Q: What surface does this minibinder cover on its target, a DUF5348 domain-containing protein from Psychrobacillus?

Target: MIGLLTKNSQGRYAFYNGFYFKTGDAIEIKLDYYHWVQTIIKQKDEDYYLKDFPNLKIEGLTARKVV

Starting binder: QTIEEGFLKKGKKLSKSLIKEIKKQVKNSDLDDESNEIMIGLLESVKNGDDDEFYSIVKKMKKKYSKAERIEIYLSLIQAIDLAELKIEKKLQ

A model of the two together, with the target as the first chain:
């Protein structure tokens, strides 16, 4: 499952189909067609960040579920 | 194909107006000023077709940043490019 991340009404980052990431979930972020980078979505003070890329805005990233 | 080779190929397709917009998006990132200057330098080297300058910047990054920090910079630049493309496309509508 691949999609753009947007913050949903509950403040979680989700795909258009309603799937959303939970604290501690593995997530892969698209770098280019051939390169995906795996990290973990984490929470601090009611907002989410990527463990390995804490300064990267999550809104609008292309991501996929880790199977 | 390396991540760096992908940037060089994509950068050769970037128009002057798109590059101007990408620079605006870089300034709006949450990264520090030094990281933003690195992103602008990478973008300019690609625009000019200056592969030597591009890899010189990559070498300096490898010396200063961990792999994760370098990937964060690359992802932030990709995000800036994608946002800029959307903004230019929206203006043409």
């Amino acid at each position: 499952m691949i999609g753009l991340l947007t913050k949903n009404s509950q403040g979680r980052y989700a795909f258009y189909n309603g799937f959303y990431f939970k604290t501690g979930d593995a997530i892969e972020i698209k770098l280019d067609y051939y390169h995906w980078v795996q990290t973990i979505i984490k929470q601090k003070d009611e907002d989410y960040y990527l463990k390995d890329f804490p300064n990267l805005k999550i809104e609008g990233l292309t991501a996929r579920k880790v199977v | 194909q390396t991540i760096e080779e992908g940037f060089l190929k994509k950068g050769k397709k970037l128009s002057k107006s798109l590059i101007k917009e990408i620079k605006k998006q870089v300034k709006n990132s949450d990264l520090d000023d030094e990281s933003n200057e690195i992103m602008i330098g990478l973008l300019e080297s690609v625009k000019n077709g200056d592969d030597d300058e591009f890899y010189s910047i990559v070498k300096k990054m490898k010396k200063k940043y961990s792999k994760a920090e370098r990937i964060e910079i690359y992802l932030s630049l990709i995000q800036a490019i994608d946002l800029a493309e959307l903004k230019i496309e929206k203006k043409l509508q």

A: It covers strands and loops bearing the target's hydrophobic Ile29, Leu31, Val37, Phe53 and Leu56, mainly using its own fifth helix. All structures and outcomes here are computed, so experiments might show something different.

Q: What happens with the binder substitution N28E?

A: Asn28, in helix 2, makes a backbone hydrogen bond to target Lys57. Predicted affinity holds about level, and the starting design remains the parent. Glu28 finds no lasting contact, suggesting that the bond is dispensable.

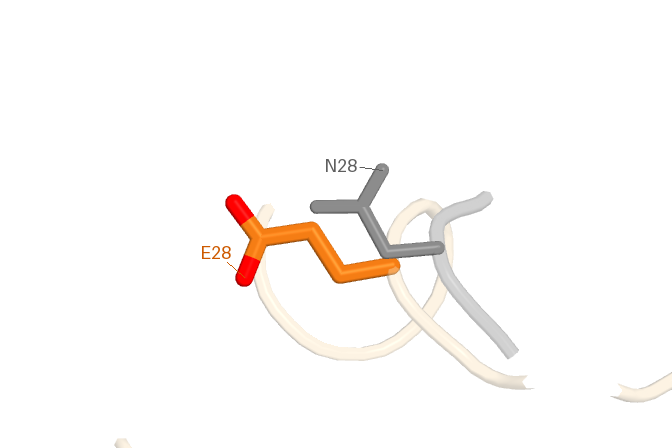
N28E, with no target residue near enough to draw; close-ups show old side chains gray, new ones orange and target residues blue. Dashes in these pictures mark polar contacts in a single prediction; the text counts only contacts that most of the models share.

Q: And E72A?

A: Glu72, in helix 5, rests against target Phe53 and Asn55 and hydrogen-bonds to the latter's backbone. Predicted affinity falls sharply. No reliable pose emerges, but alanine is probably too short to reach this loop.

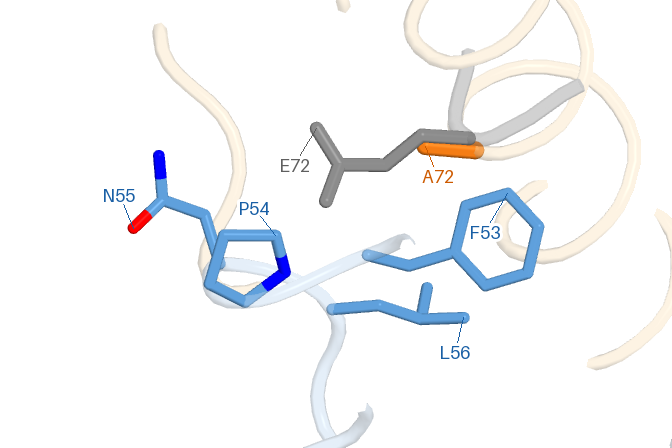
E72A beside target Phe53, Asn55 and Leu56.

Q: What about L75F, a turn along?

A: Leu75 nestles among target Ile29, Leu31, Phe53 and Leu56. Phenylalanine is predicted to diminish binding greatly. The binder's placement becomes uncertain; the rigid ring may not fit this hydrophobic patch.

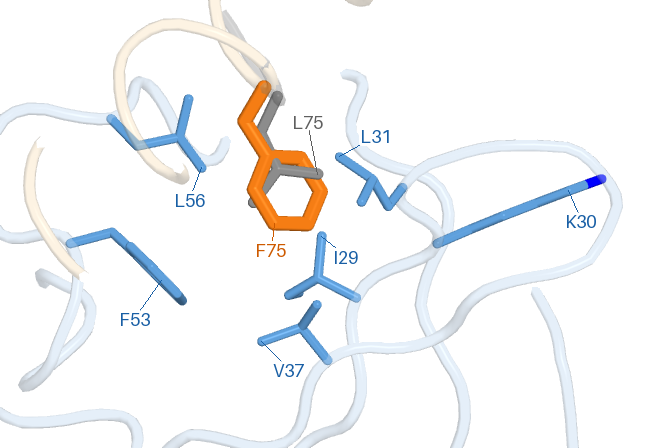
L75F among target Ile29, Leu31, Phe53 and Leu56.

Q: How does Q79D fare?

A: Gln79, also in helix 5, hydrogen-bonds to the target backbone at Lys57 and Glu59. Predicted affinity falls steeply, with no dependable pose. Aspartate is shorter and cannot donate hydrogen bonds to backbone carbonyls, which may explain the loss.

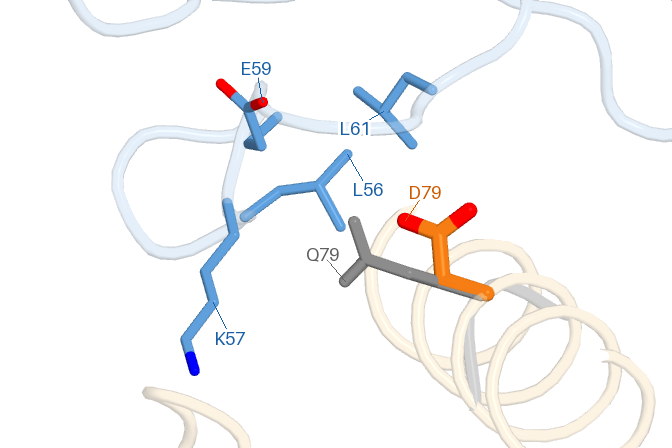
Q79D overlaid on the parent's pose, near target Lys57 and Glu59.

Q: What if I71G and L75N come together?

A: Ile71 touches target Val37 and Phe53, beside the patch that the binder's Leu75 covers. The pair is predicted to diminish binding severely, and the complex cannot be placed with confidence. Losing two hydrophobic side chains is the likely cause, and glycine may loosen the helix, but the effects cannot be separated.

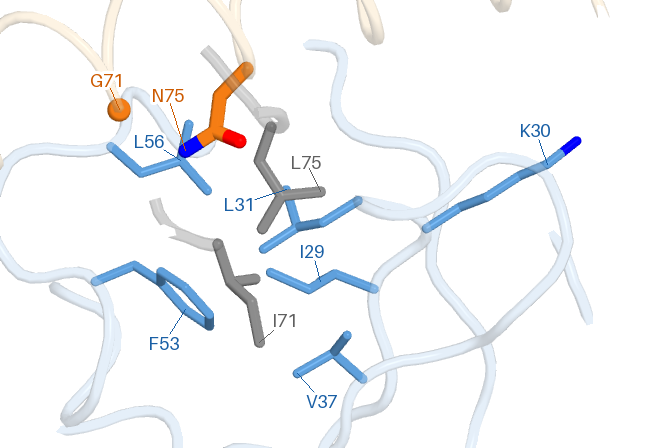
I71G and L75N facing target Leu31, Val37, Phe53 and Leu56.

Q: What does I78T do?

A: Ile78, in helix 5, leans on target Leu31. Predicted affinity rises, making this the parent. Thr78 touches target Lys30 and Leu31 and hydrogen-bonds to the Leu31 backbone, so its hydroxyl probably satisfies an exposed strand edge. The binder's Asp82 also gains a salt bridge with target Lys30.

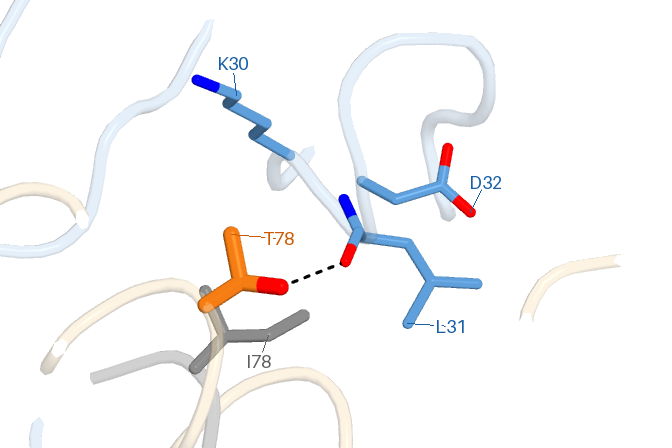
I78T beside target Lys30, Leu31 and Asp32.

Q: And T2S with Q79R?

A: Thr2, in the opening loop, grazes target His35; Gln79 bonds to the backbone of target Lys57 and Glu59 and touches Gly60 and Leu61. Together the substitutions are predicted to boost binding, and both are kept. Ser2 stays peripheral, while Arg79 retains glutamine's contacts and also lies against target Lys57. Arginine's longer reach seems the likelier cause, though this round does not isolate it.

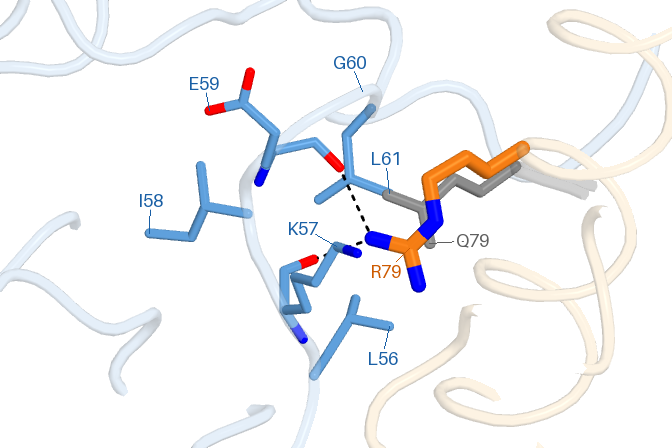
Q79R alongside target Lys57, Glu59, Gly60 and Leu61.

Q: What comes of E72L?

A: Glu72 still meets target Phe53 and Asn55, bonding to the latter's backbone. Predicted affinity scarcely moves, so the parent stays. Leu72 contacts target Asn55 and Leu56 without that bond. Given alanine's result, size appears to matter more here than charge.

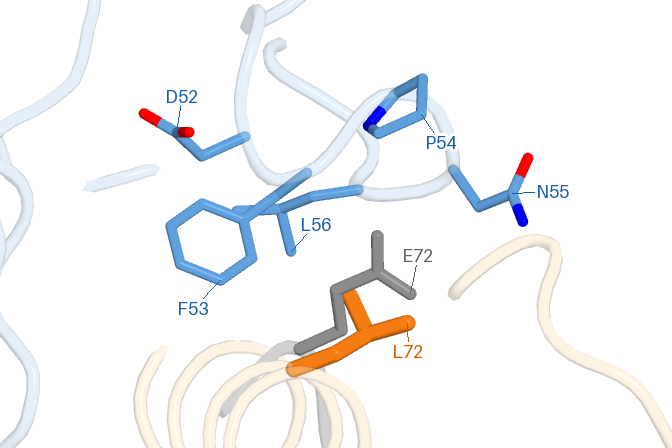
E72L near target Phe53, Asn55 and Leu56.

Q: How about F7L with L75N?

A: Phe7, in helix 1, only brushes target Leu31, while Leu75 fills the hydrophobic patch. Predicted affinity falls a long way, leaving no trustworthy pose. Suspicion rests on the polar asparagine, although F7L could contribute.

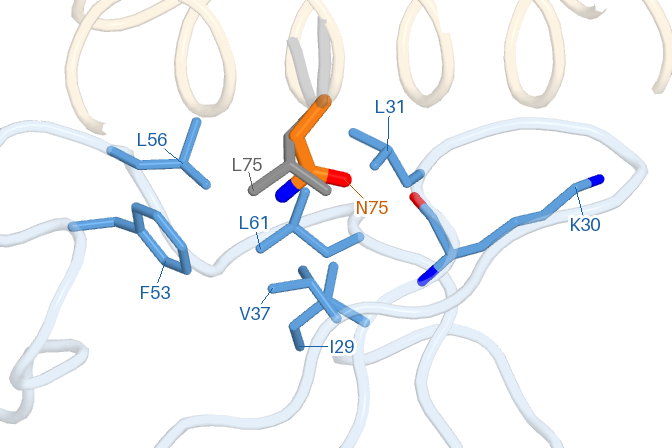
L75N overlaid on the parent's pose, near target Ile29, Leu31 and Phe53.

Q: What does R79H bring?

A: Arg79 lies along target Lys57, Gly60 and Leu61, bonding to the backbone at Lys57 and Glu59. Histidine is predicted to diminish binding. It keeps the packing and the Glu59 bond but loses the bond to Lys57, perhaps for lack of reach. The salt bridge from binder Asp82 also disappears.

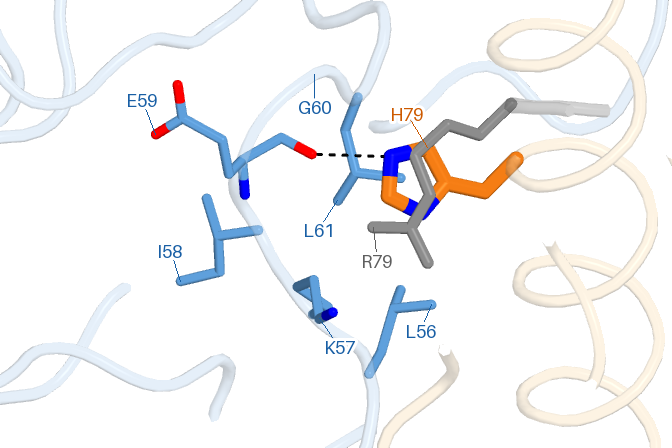
R79H alongside target Lys57, Glu59, Gly60 and Leu61.

Q: And L75N alone?

A: Leu75 contacts target Ile29, Leu31, Val37, Phe53 and Leu56. Predicted affinity falls heavily, again without a reliable pose. This substitution is thus enough by itself, presumably because a polar amide is poorly accommodated among hydrophobic side chains.

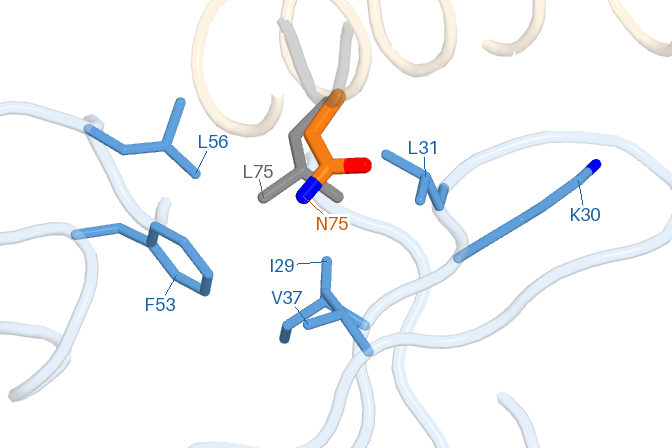
L75N overlaid on the parent's pose, among target Leu31, Val37, Phe53 and Leu56.

Q: What happens with K10Y?

A: Lys10, in helix 1, has no consistent contact with the target. Tyrosine is predicted to boost binding greatly, and it joins the parent. Tyr10 hydrogen-bonds to target Lys30 and lies against Asp32 and Tyr33. Nearby, binder Gly6 forms a backbone-to-backbone hydrogen bond with target Tyr33, which binder Lys9 now touches too. The ring seems to settle helix 1 against this edge of the site.

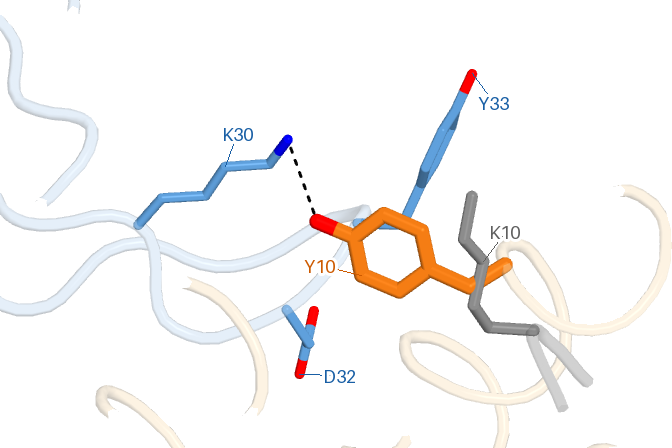
K10Y beside target Lys30, Asp32 and Tyr33.

Q: What about I3H?

A: Ile3, early in helix 1, rests on target Leu31. Predicted affinity is essentially unchanged, and isoleucine stays. His3 keeps that contact and adds a hydrogen bond to target Asp32, but binder Gly6 loses its bond to target Tyr33, so gains and losses may cancel.

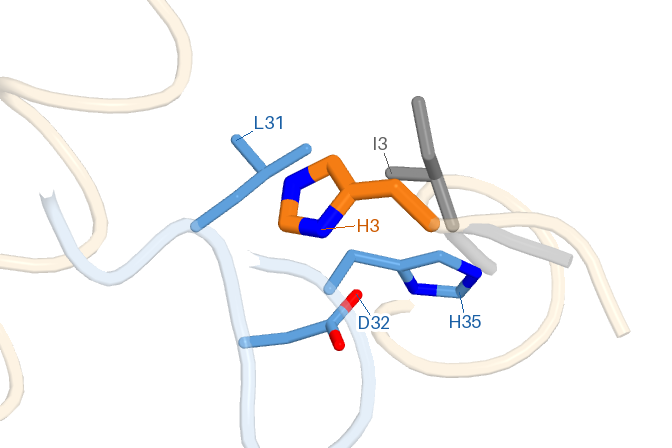
I3H near target Leu31, Asp32 and His35.

Q: How do I3W and F7V fare together?

A: Ile3 touches target Leu31, and Phe7 now touches target Asp32. The pair is predicted to diminish binding sharply. Trp3 still reaches Leu31, but Val7 has no stable partner, and the backbone bonds from binder Gln1 and Gly6 to target His35 and Tyr33 vanish. Either substitution might unseat the start of helix 1.

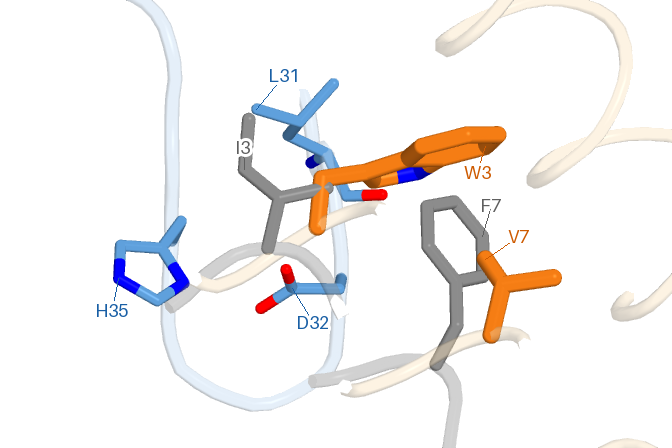
I3W and F7V near target Leu31, Asp32 and His35.

Q: And Y10V?

A: Tyr10 spans target Lys30, Asp32 and Tyr33. With valine, predicted affinity falls steeply. Val10 touches only Tyr33, and binder Gly6 loses its backbone bond. A small hydrophobic group apparently cannot replace the ring and its hydroxyl.

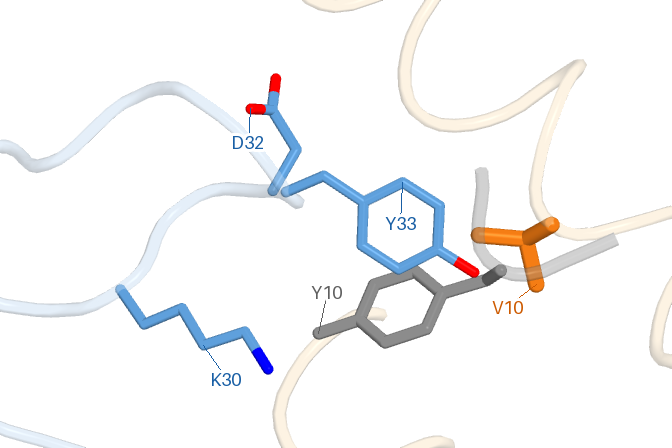
Y10V beside target Lys30, Asp32 and Tyr33.

Q: What about I3L with T78I?

A: Ile3 and Thr78 both contact target Leu31; Thr78 also bonds to its backbone and touches target Lys30. Predicted affinity falls far below the parent's. The new side chains preserve the packing, but threonine's hydrogen bond goes, as do the backbone bonds from binder Gln1 and Gly6. The I78T round suggests that the hydroxyl matters, though I3L may share the blame.

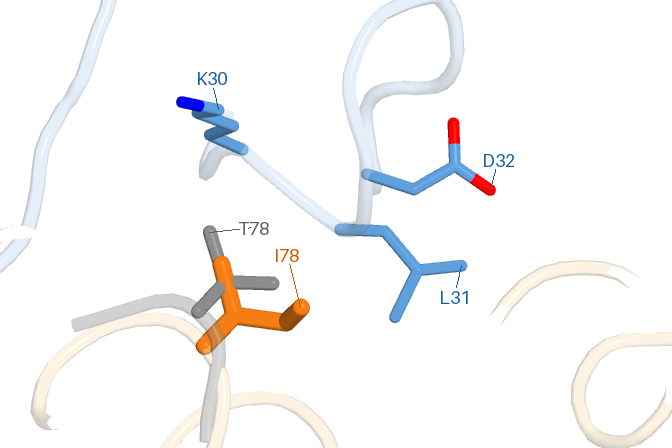
T78I beside target Lys30, Leu31 and Asp32.

Q: What does L86K do?

A: Leu86, farther along helix 5, makes only glancing contact with target Leu4. Lysine is predicted to diminish binding greatly. It grazes Leu4 just as lightly, and the contacts do not explain the drop.

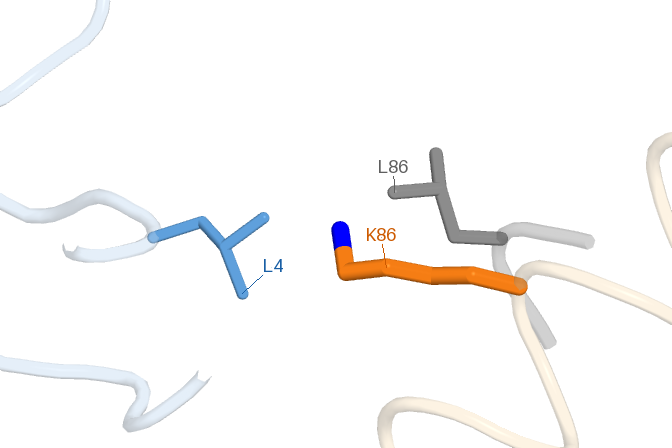
L86K near target Leu4.

Q: Which design comes out best?

A: The parent carrying T2S, K10Y, I78T and Q79R, with a confidently modelled interface and predicted affinity far above the start: QSIEEGFLKYGKKLSKSLIKEIKKQVKNSDLDDESNEIMIGLLESVKNGDDDEFYSIVKKMKKKYSKAERIEIYLSLTRAIDLAELKIEKKLQ

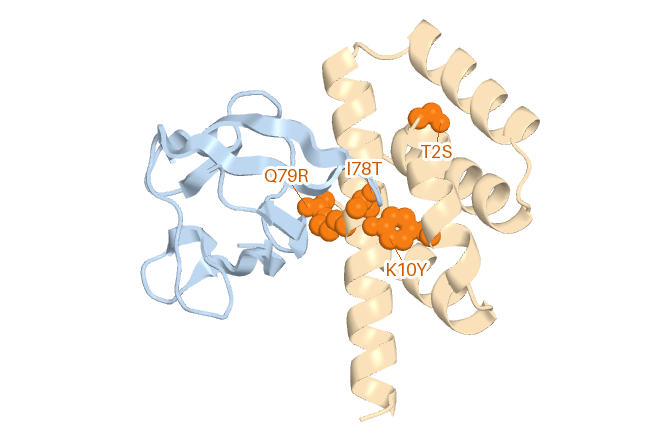
The final complex, with the target pale blue, the binder pale orange and the substituted side chains as orange spheres.

Q: What does this target want from a binder?

A: The predictions favor a hydrophobic center bordered by hydrogen bonds to the target's backbone. On helix 5, Leu75 fills the central patch beside Ile71, Thr78 offers a hydroxyl to target Leu31, and a long donor such as Arg79 reaches target Lys57 and Glu59. Binder position 72 accepts glutamate or leucine. On helix 1, Tyr10 extends the interface over target Lys30, Asp32 and Tyr33.

In the binder, they disfavor phenylalanine or asparagine at 75, alanine at 72, aspartate or histidine at 79, valine or the original lysine at 10, and lysine at 86. The pairs I3W with F7V and I3L with T78I are also predicted to diminish binding, though each member's share is unresolved.